The target is an aKG-HExxH-type peptide beta-hydroxylase from Streptomyces.

Target sequence: PRPVGGVLQGAYAHLALADLRARAALLPGLAPTARREALARRDSCLRQVARALAVLLESAELTPAGREFVIAMERHLAGLARPGGPDVTIGTASPVGDVR

Starting minibinder: SLFESAKKANDKQFKKIIKELKKHGESDEVVKKLKKIRKEALEKMKRIPEGGSKSFLLKEKKKKS

Co-folded model of the target and the binder:
Amino acid sequence: PRPVGGVLQGAYAHLALADLRARAALLPGLAPTARREALARRDSCLRQVARALAVLLESAELTPAGREFVIAMERHLAGLARPGGPDVTIGTASPVGDVR
Amino acid sequence: SLFESAKKANDKQFKKIIKELKKHGESDEVVKKLKKIRKEALEKMKRIPEGGSKSFLLKEKKKKS
Repeated sequence: PRPVGGVLQGAYAHLALADLRARAALLPGLAPTARREALARRDSCLRQVARALAVLLESAELTPAGREFVIAMERHLAGLARPGGPDVTIGTASPVGDVR
Repeated sequence: SLFESAKKANDKQFKKIIKELKKHGESDEVVKKLKKIRKEALEKMKRIPEGGSKSFLLKEKKKKS
């Protein structure tokens, strides 16, 4: 079994990588193949982070500050998973993204 | 710290991303933009509130027996 501290550290690091890949996918002039791959790698990192955060919350090993940290990571994660990328993560909950 | 560990992992993956972009015929300008984006992504991660070190975020198992 992996130590919880290692899980926490890995989740944070993968979230940072997902953020980087999401922003890289938005670069102008990026080849469509490179953009598709960057988005796929972002999604893979996001899945791993989501699983790790769930493990942490279920472990009962977090202090109140640790729980808040994990919740903040979950919010960051949700912003990266939105269509259009991280540039629209600012608390706008209105369903403008009802794209046809 | 969590941030320093994330920077190390990010640095390894960043080099892979640069190699991928160079294979797609990217310019040095794209590489420069990616470096800026990496810095911004890491700065956003620092904004996630934390109470200090990793040990402050996790319960201690037990003192001494």

All structures and outcomes here are computed rather than measured, and real binding may differ.

## Candidate 1: L34I and K54R

With L34I and K54R in the binder, the complex is predicted to be about as tight as with the template, the best design so far (here the starting one). In helix 2, isoleucine keeps leucine's contact with target A24 and adds L27. In the tail loop, arginine repeats lysine's contact with target G5 and hydrogen bond to Q9. Both substitutions conserve the chemistry, and neither is kept.

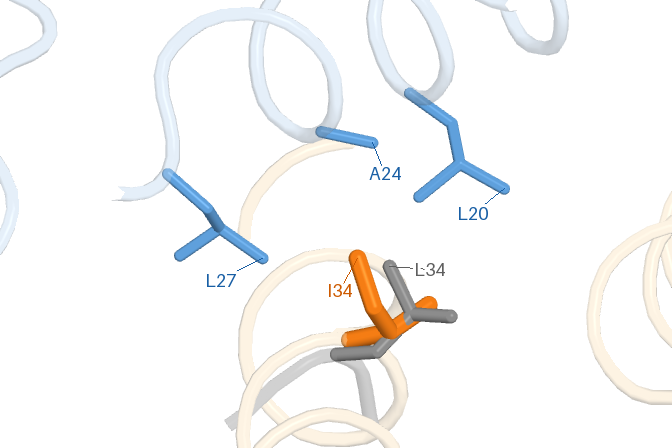
L34I near target L20, A24 and L27, with the old side chain gray, the new one orange and target residues blue. Each close-up shows one of several predicted models, with close polar atoms joined by dashes; a bond that most other predictions lack is treated as absent in the text.

## Candidate 2: A41I

Under A41I, interaction with the target is expected to be essentially unaffected. This helix 2 alanine touches only target D19, whereas isoleucine also reaches A16, L20 and R23. Binder E40 and K44 gain salt bridges to target R23 and D19, respectively, while binder R38 leaves target L20. The extra contacts bring no evident benefit, and the template stands.

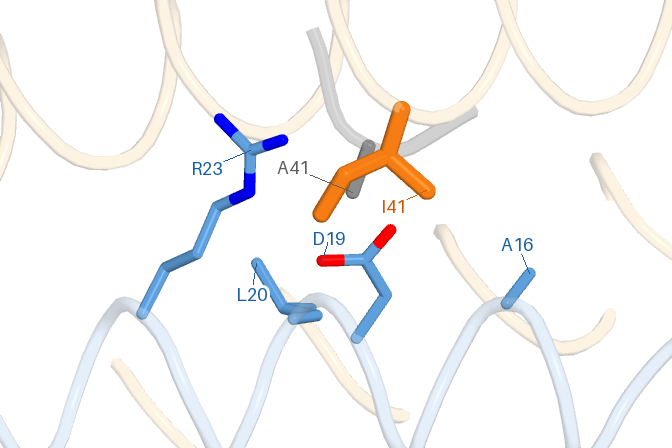
A41I with target A16, D19, L20 and R23.

## Candidate 3: N10Q

When N10Q is introduced, predicted binding holds steady. In helix 1, asparagine rests against target L17; the longer glutamine instead meets L20 and hydrogen-bonds to the backbone of A16. Binder Q13 and H24 gain hydrogen bonds, but binder L2 and F3 lose contact with target L8 and Y12. These changes may cancel out, and N10 stays.

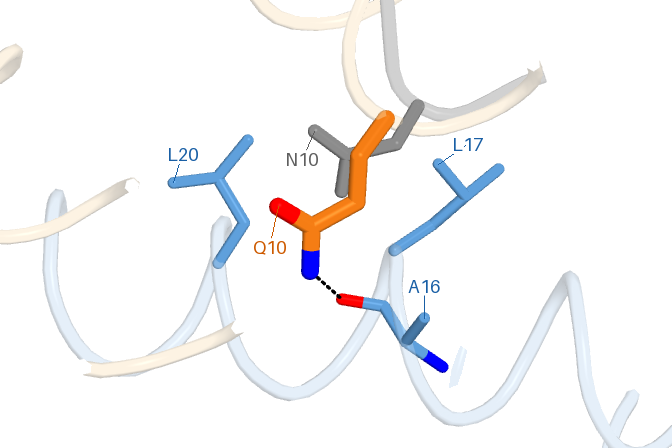
N10Q with target A16, L17 and L20.

## Candidate 4: G52F

Set against the template, G52F is judged better in modelled binding. Glycine, in the loop after helix 2, has no lasting contact with the target, while phenylalanine lies against target A65 and F69. Binder P49 also gains target Y12 and F69, though binder L2 and I48 shed some contacts. Covering a nonpolar patch with an aromatic ring plausibly explains the gain. This candidate becomes the template.

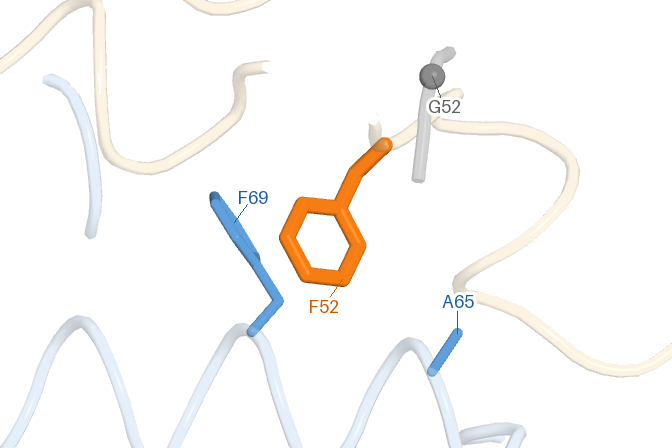
G52F with target A65 and F69.

## Candidate 5: A6M and L58Y

Relative to the template, A6M with L58Y is predicted to make a better binder. In helix 1, methionine extends alanine's contacts with target Y12 and A13 to A16. In the tail, leucine touches target V4, whereas tyrosine lies along E61, L62 and T63 and pairs its backbone with that of E61. The backbone pairing with target T63 moves from binder L57 to F56, suggesting a shift in the tail's register. Either substitution could be responsible, and both are carried forward.

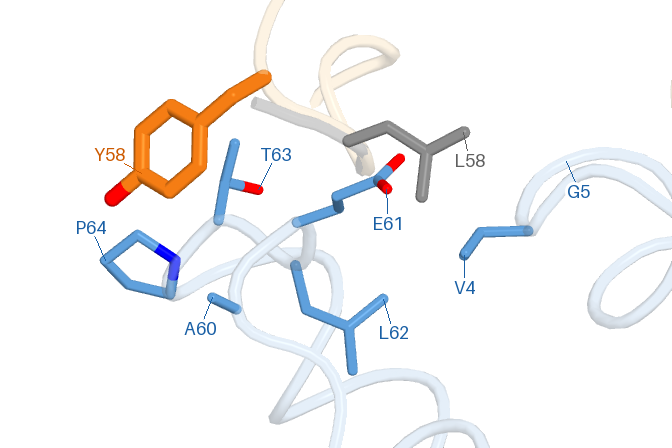
L58Y with target V4, G5 and the stretch from A60 to P64.

## Candidate 6: S5K and I48L

The complex bearing S5K and I48L is likely no tighter or looser than the template's. In helix 1, lysine makes fuller contact with target Q9 than serine does. Near the end of helix 2, leucine retains target F69 but gives up isoleucine's contacts with A72 and H76. Neither substitution is adopted.

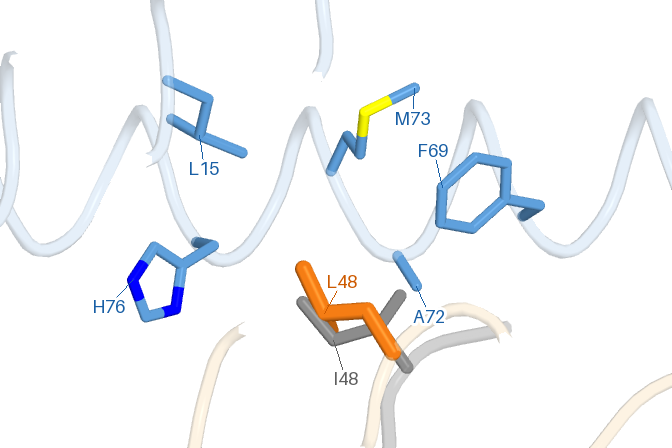
I48L with target L15, F69, A72, M73 and H76.

## Candidate 7: F3L

With F3L, the modelled interaction is about the same. Phenylalanine and leucine both only graze target Y12 from the start of helix 1, so the ring appears to contribute little. Farther away, binder K33 settles against target L27. The template is unchanged.

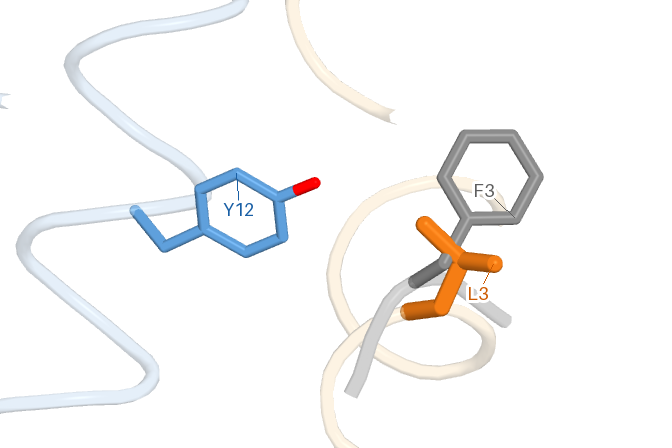
F3L beside target Y12.

## Candidate 8: N10E and Y58R

When N10E and Y58R enter the template, predicted binding declines sharply. The binder can no longer be placed reliably, so the new contacts are unknown. In the template, N10 sits lightly against target A16, L17 and L20, and Y58 follows target E61 to T63. A charge beside that nonpolar helix face could be costly, as could losing the tyrosine ring, but this pair cannot separate the two. Both are discarded.

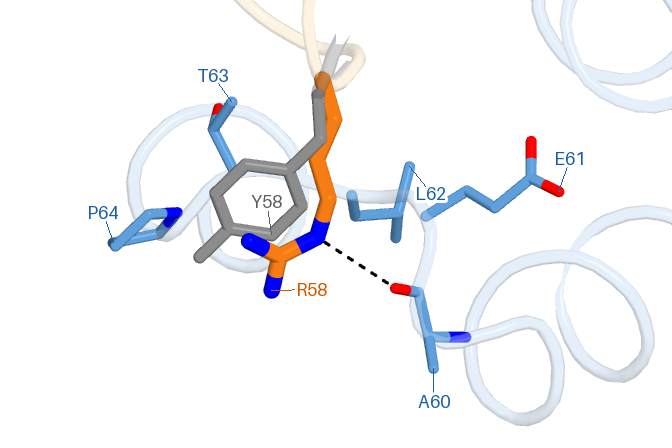
Y58R with target A60, E61, L62, T63 and P64.

## Candidate 9: F3Y

F3Y is judged equivalent to the template in computed binding. Tyrosine skims target Y12 just as phenylalanine does, and a distant hydrogen bond appears between binder H24 and target T33. Together with F3L, this suggests a tolerant position at the interface's edge. F3 stays.

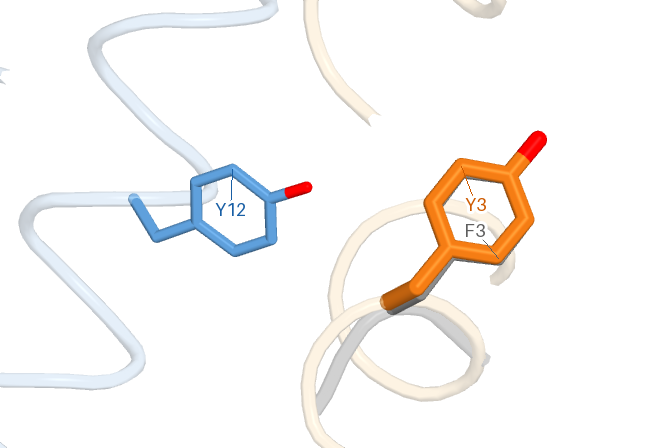
F3Y beside target Y12.

## Candidate 10: N10V

Relative to the template, N10V is predicted to make a far poorer binder. No dependable bound arrangement emerges, and asparagine's faint contacts with target A16, L17 and L20 do not explain so large a loss. The amide may matter: in some models asparagine, like glutamine, hydrogen-bonds to the target's A16 backbone, which neither valine nor glutamate can do with its side chain. N10 is retained.

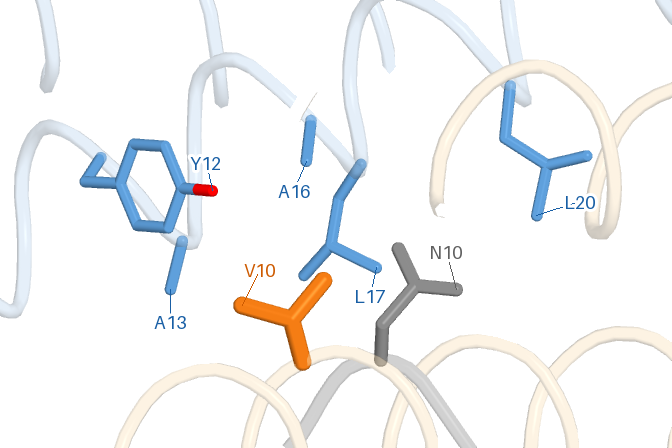
N10V with target Y12, A13, A16, L17 and L20.

## Candidate 11: N10A and F52Y

The complex bearing N10A and F52Y is likely much looser than the template's. Again the binder's placement is uncertain. Alanine removes the amide at position 10, and tyrosine adds a hydroxyl to a ring that sits against target E68 and F69. The loss fits a need for the amide, although F52Y may contribute. Neither is kept.

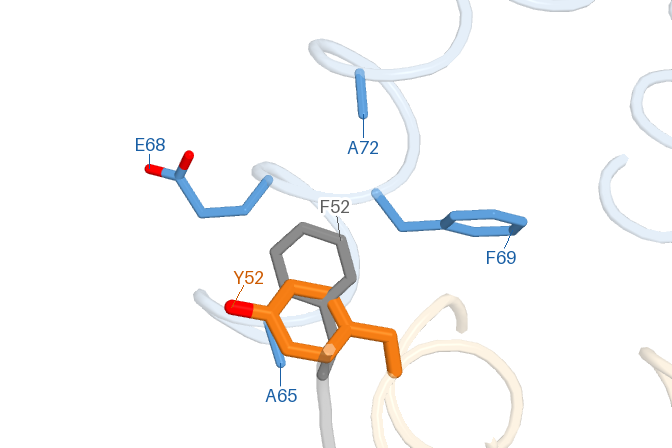
F52Y, with the variant laid onto the earlier design's pose, near target A65, E68, F69 and A72.

## Candidate 12: F14R

Under F14R, interaction is expected to be strongly disfavoured. The helix 1 phenylalanine rests on target L20, while the arginine variant finds no credible position on the target. A charged group is probably a poor partner for this leucine, and removing the ring may also loosen the packing between the binder's helices. The template stands.

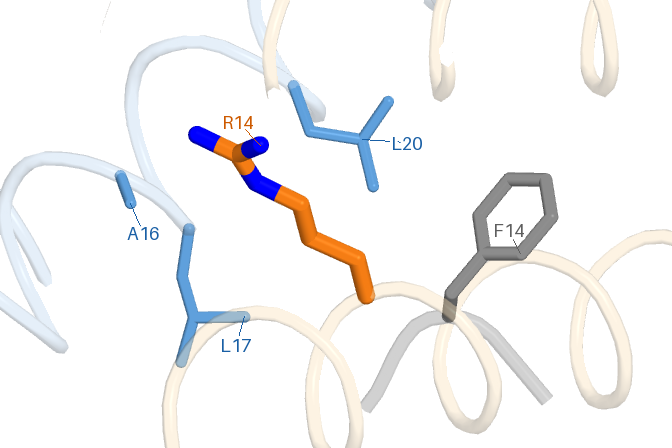
F14R with target A16, L17 and L20.

## Candidate 13: L2M, I17M, K33D and P49L

When L2M, I17M, K33D and P49L are introduced together, predicted binding improves. In helix 1, M2 keeps leucine's contacts with target Q9, Y12 and F69, adding L8 and a backbone-mediated hydrogen bond with Q9. Binder M17 meets target L20 and R21, as isoleucine does. In helix 2, D33 brushes target L27 as lightly as lysine, and L49 inherits proline's contacts with target Y12 and F69.

Elsewhere, binder K44 moves away from the like-charged target R23, while binder E20 loses a salt bridge to target R41. Fuller nonpolar contact at position 2 or a steadier helix without proline could help, but no substitution is isolated. All four enter the template.

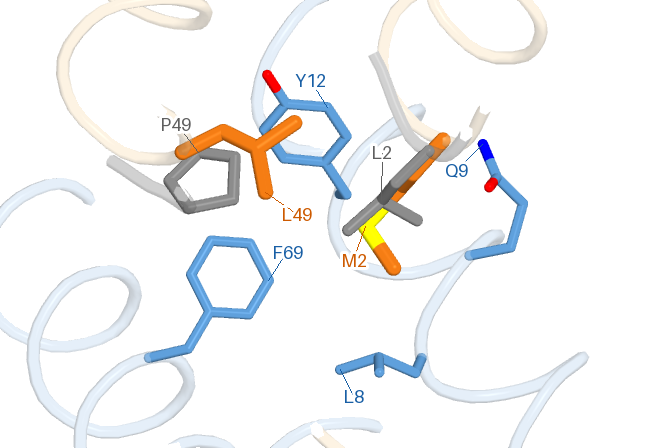
L2M and P49L with target L8, Q9, Y12 and F69.

## Candidate 14: I48L

Tested alone, I48L is judged level with the template in modelled binding. Leucine keeps target F69 and exchanges H76 for A72, while binder K44 again approaches the positive target R23. This largely nonpolar patch seems to accept either isomer. I48 stays.

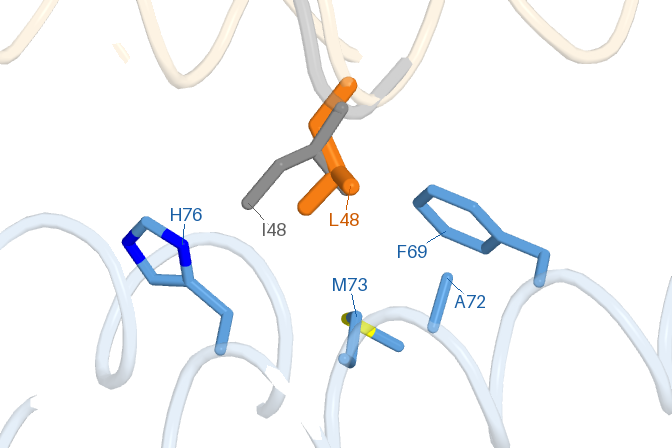
I48L with target F69, A72, M73 and H76.

## Candidate 15: I37A

Relative to the template, I37A is predicted to make a better binder. In helix 2, isoleucine touches target R23, A24 and L27, whereas alanine reaches only R23. Binder A41 gains target D19, and binder L57 gains target V4. The lost contacts do not explain the improvement; perhaps the smaller, helix-favouring residue lets helix 2 seat more comfortably. The template now includes I37A.

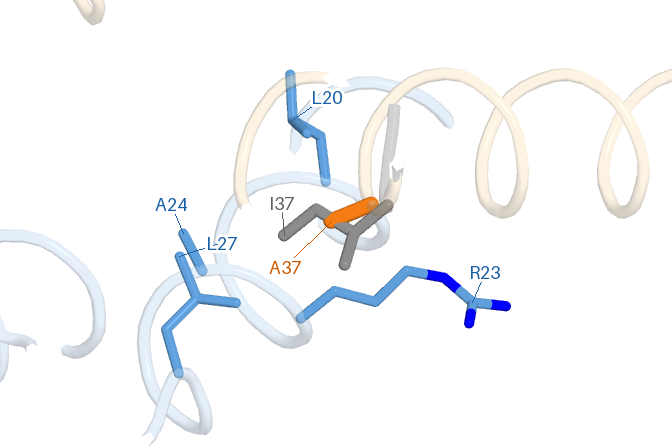
I37A with target L20, R23, A24 and L27.

## Candidate 16: A41T and I48L

The complex bearing A41T and I48L is likely about as tight as the template's. Threonine keeps alanine's contacts with target D19 and L20, adds A16, and hydrogen-bonds to D19 and R23. Binder L48 trades target F69 for A72 and M73 while holding H76. The new hydrogen bonds may merely replace ones made with water. As with A41I, a larger residue brings no apparent gain, and the pair is dropped.

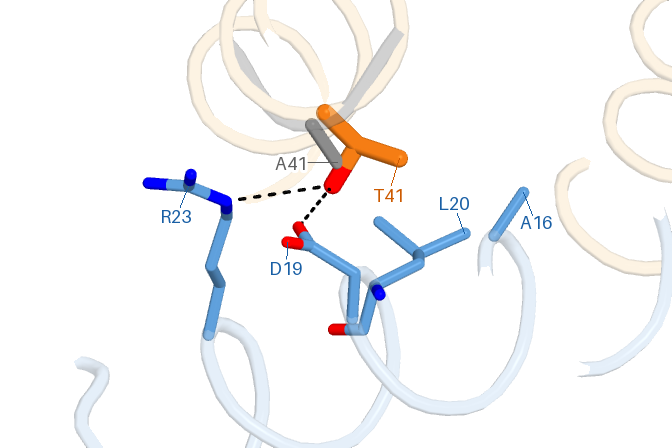
A41T with target A16, D19, L20 and R23.

## Candidate 17: Q13E and M45Q

Under Q13E and M45Q, interaction is expected to be strongly disfavoured. In helix 1, glutamate keeps glutamine's contact with target L17 and adds a salt bridge to R21. In helix 2, methionine nestles among target Y12, L15 and A16, with a backbone-mediated hydrogen bond to Y12, while glutamine only touches Y12. Binder F52, S55 and F56 also lose contacts. A polar amide in methionine's nonpolar seat is the likelier cause, though it is not tested alone. Neither substitution is kept.

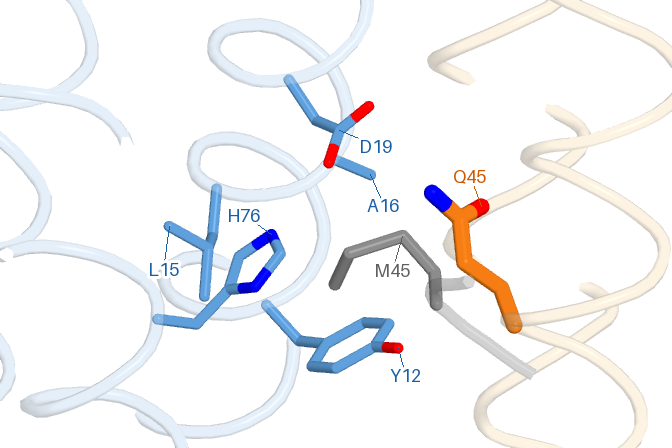
M45Q with target Y12, L15, A16, D19 and H76.

## Candidate 18: V30E, K44N, F52Y and L57Y

When V30E, K44N, F52Y and L57Y are introduced, predicted binding falls steeply. In helix 2, valine's contact with target G29 gives way to glutamate grazing L27 and P28, and lysine's contact with target H76 to asparagine grazing Y12. Binder Y52 has no stable contact where phenylalanine meets target E68 and F69. In the tail, Y57 keeps target V4 but exchanges L62 for G5.

The binder shifts on the target, and its M2 loses target L8, Y12 and F69. F52Y has now appeared in two much weaker predictions, but never alone, so the cause remains open. All four are discarded.

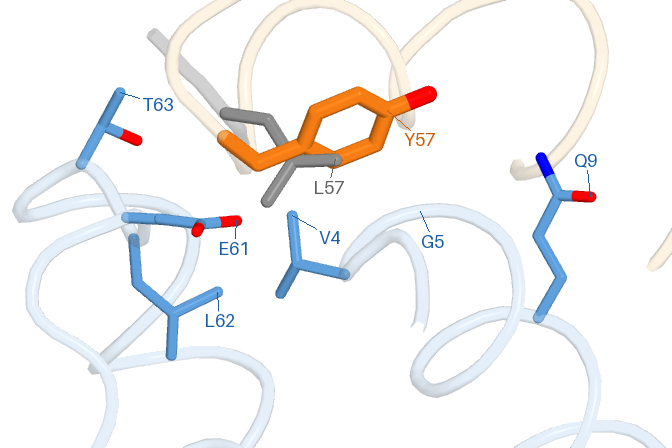
L57Y with target V4, G5, Q9, E61, L62 and T63.

## Candidate 19: E26S

E26S is judged equivalent to the template in computed binding. In the loop between the binder's helices, glutamate touches target L30 and hydrogen-bonds to the backbone of A31. The shorter serine holds neither contact, while binder H24 gains target A34. These peripheral contacts seem dispensable, and the template is unchanged.

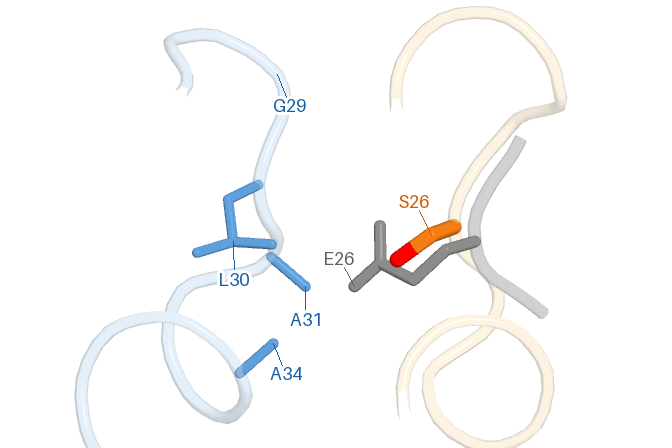
E26S with target G29, L30, A31 and A34.

## The resulting design

The best design overall is candidate 15, carrying L2M, A6M, I17M, K33D, I37A, P49L, G52F and L58Y. It is predicted to bind far better than the starting design, and its interface is modelled with confidence.

Final sequence: SMFESMKKANDKQFKKMIKELKKHGESDEVVKDLKKARKEALEKMKRILEGFSKSFLYKEKKKKS

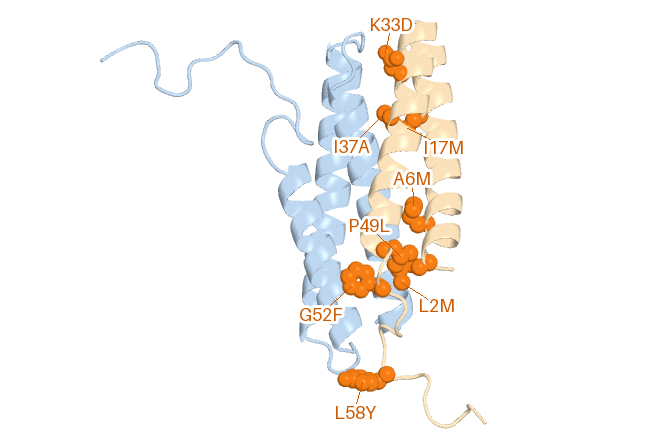
The whole final complex, with the target pale blue, the binder pale orange and side chains that differ from the start as orange spheres.

## What the predictions favor

The predictions favor nonpolar coverage of the target's helical face. Binder M2, M6, M45 and L49 surround target Y12, while aliphatic I48 and aromatic F52 cover target F69. Binder F14 and M17 cover target L20. In the tail, F56 and Y58 offer aromatic rings and pair their backbones with target T63 and E61. Of these side chains, only F14 and F52 have their importance supported by single substitutions.

Binder position 10 appears to need an amide, either asparagine or, as tested on the starting design, glutamine. Position 37 favors alanine over isoleucine. Positions 3, 26 and 41 tolerate the alternatives tried, and position 48 accepts leucine.

The models argue against arginine at 14 and against removing the amide at 10. Glutamine at 45, tyrosine at 52 and arginine at 58 are also suspect, though each appears only alongside other substitutions. Added hydrogen bonds or salt bridges do not by themselves ensure better predicted binding.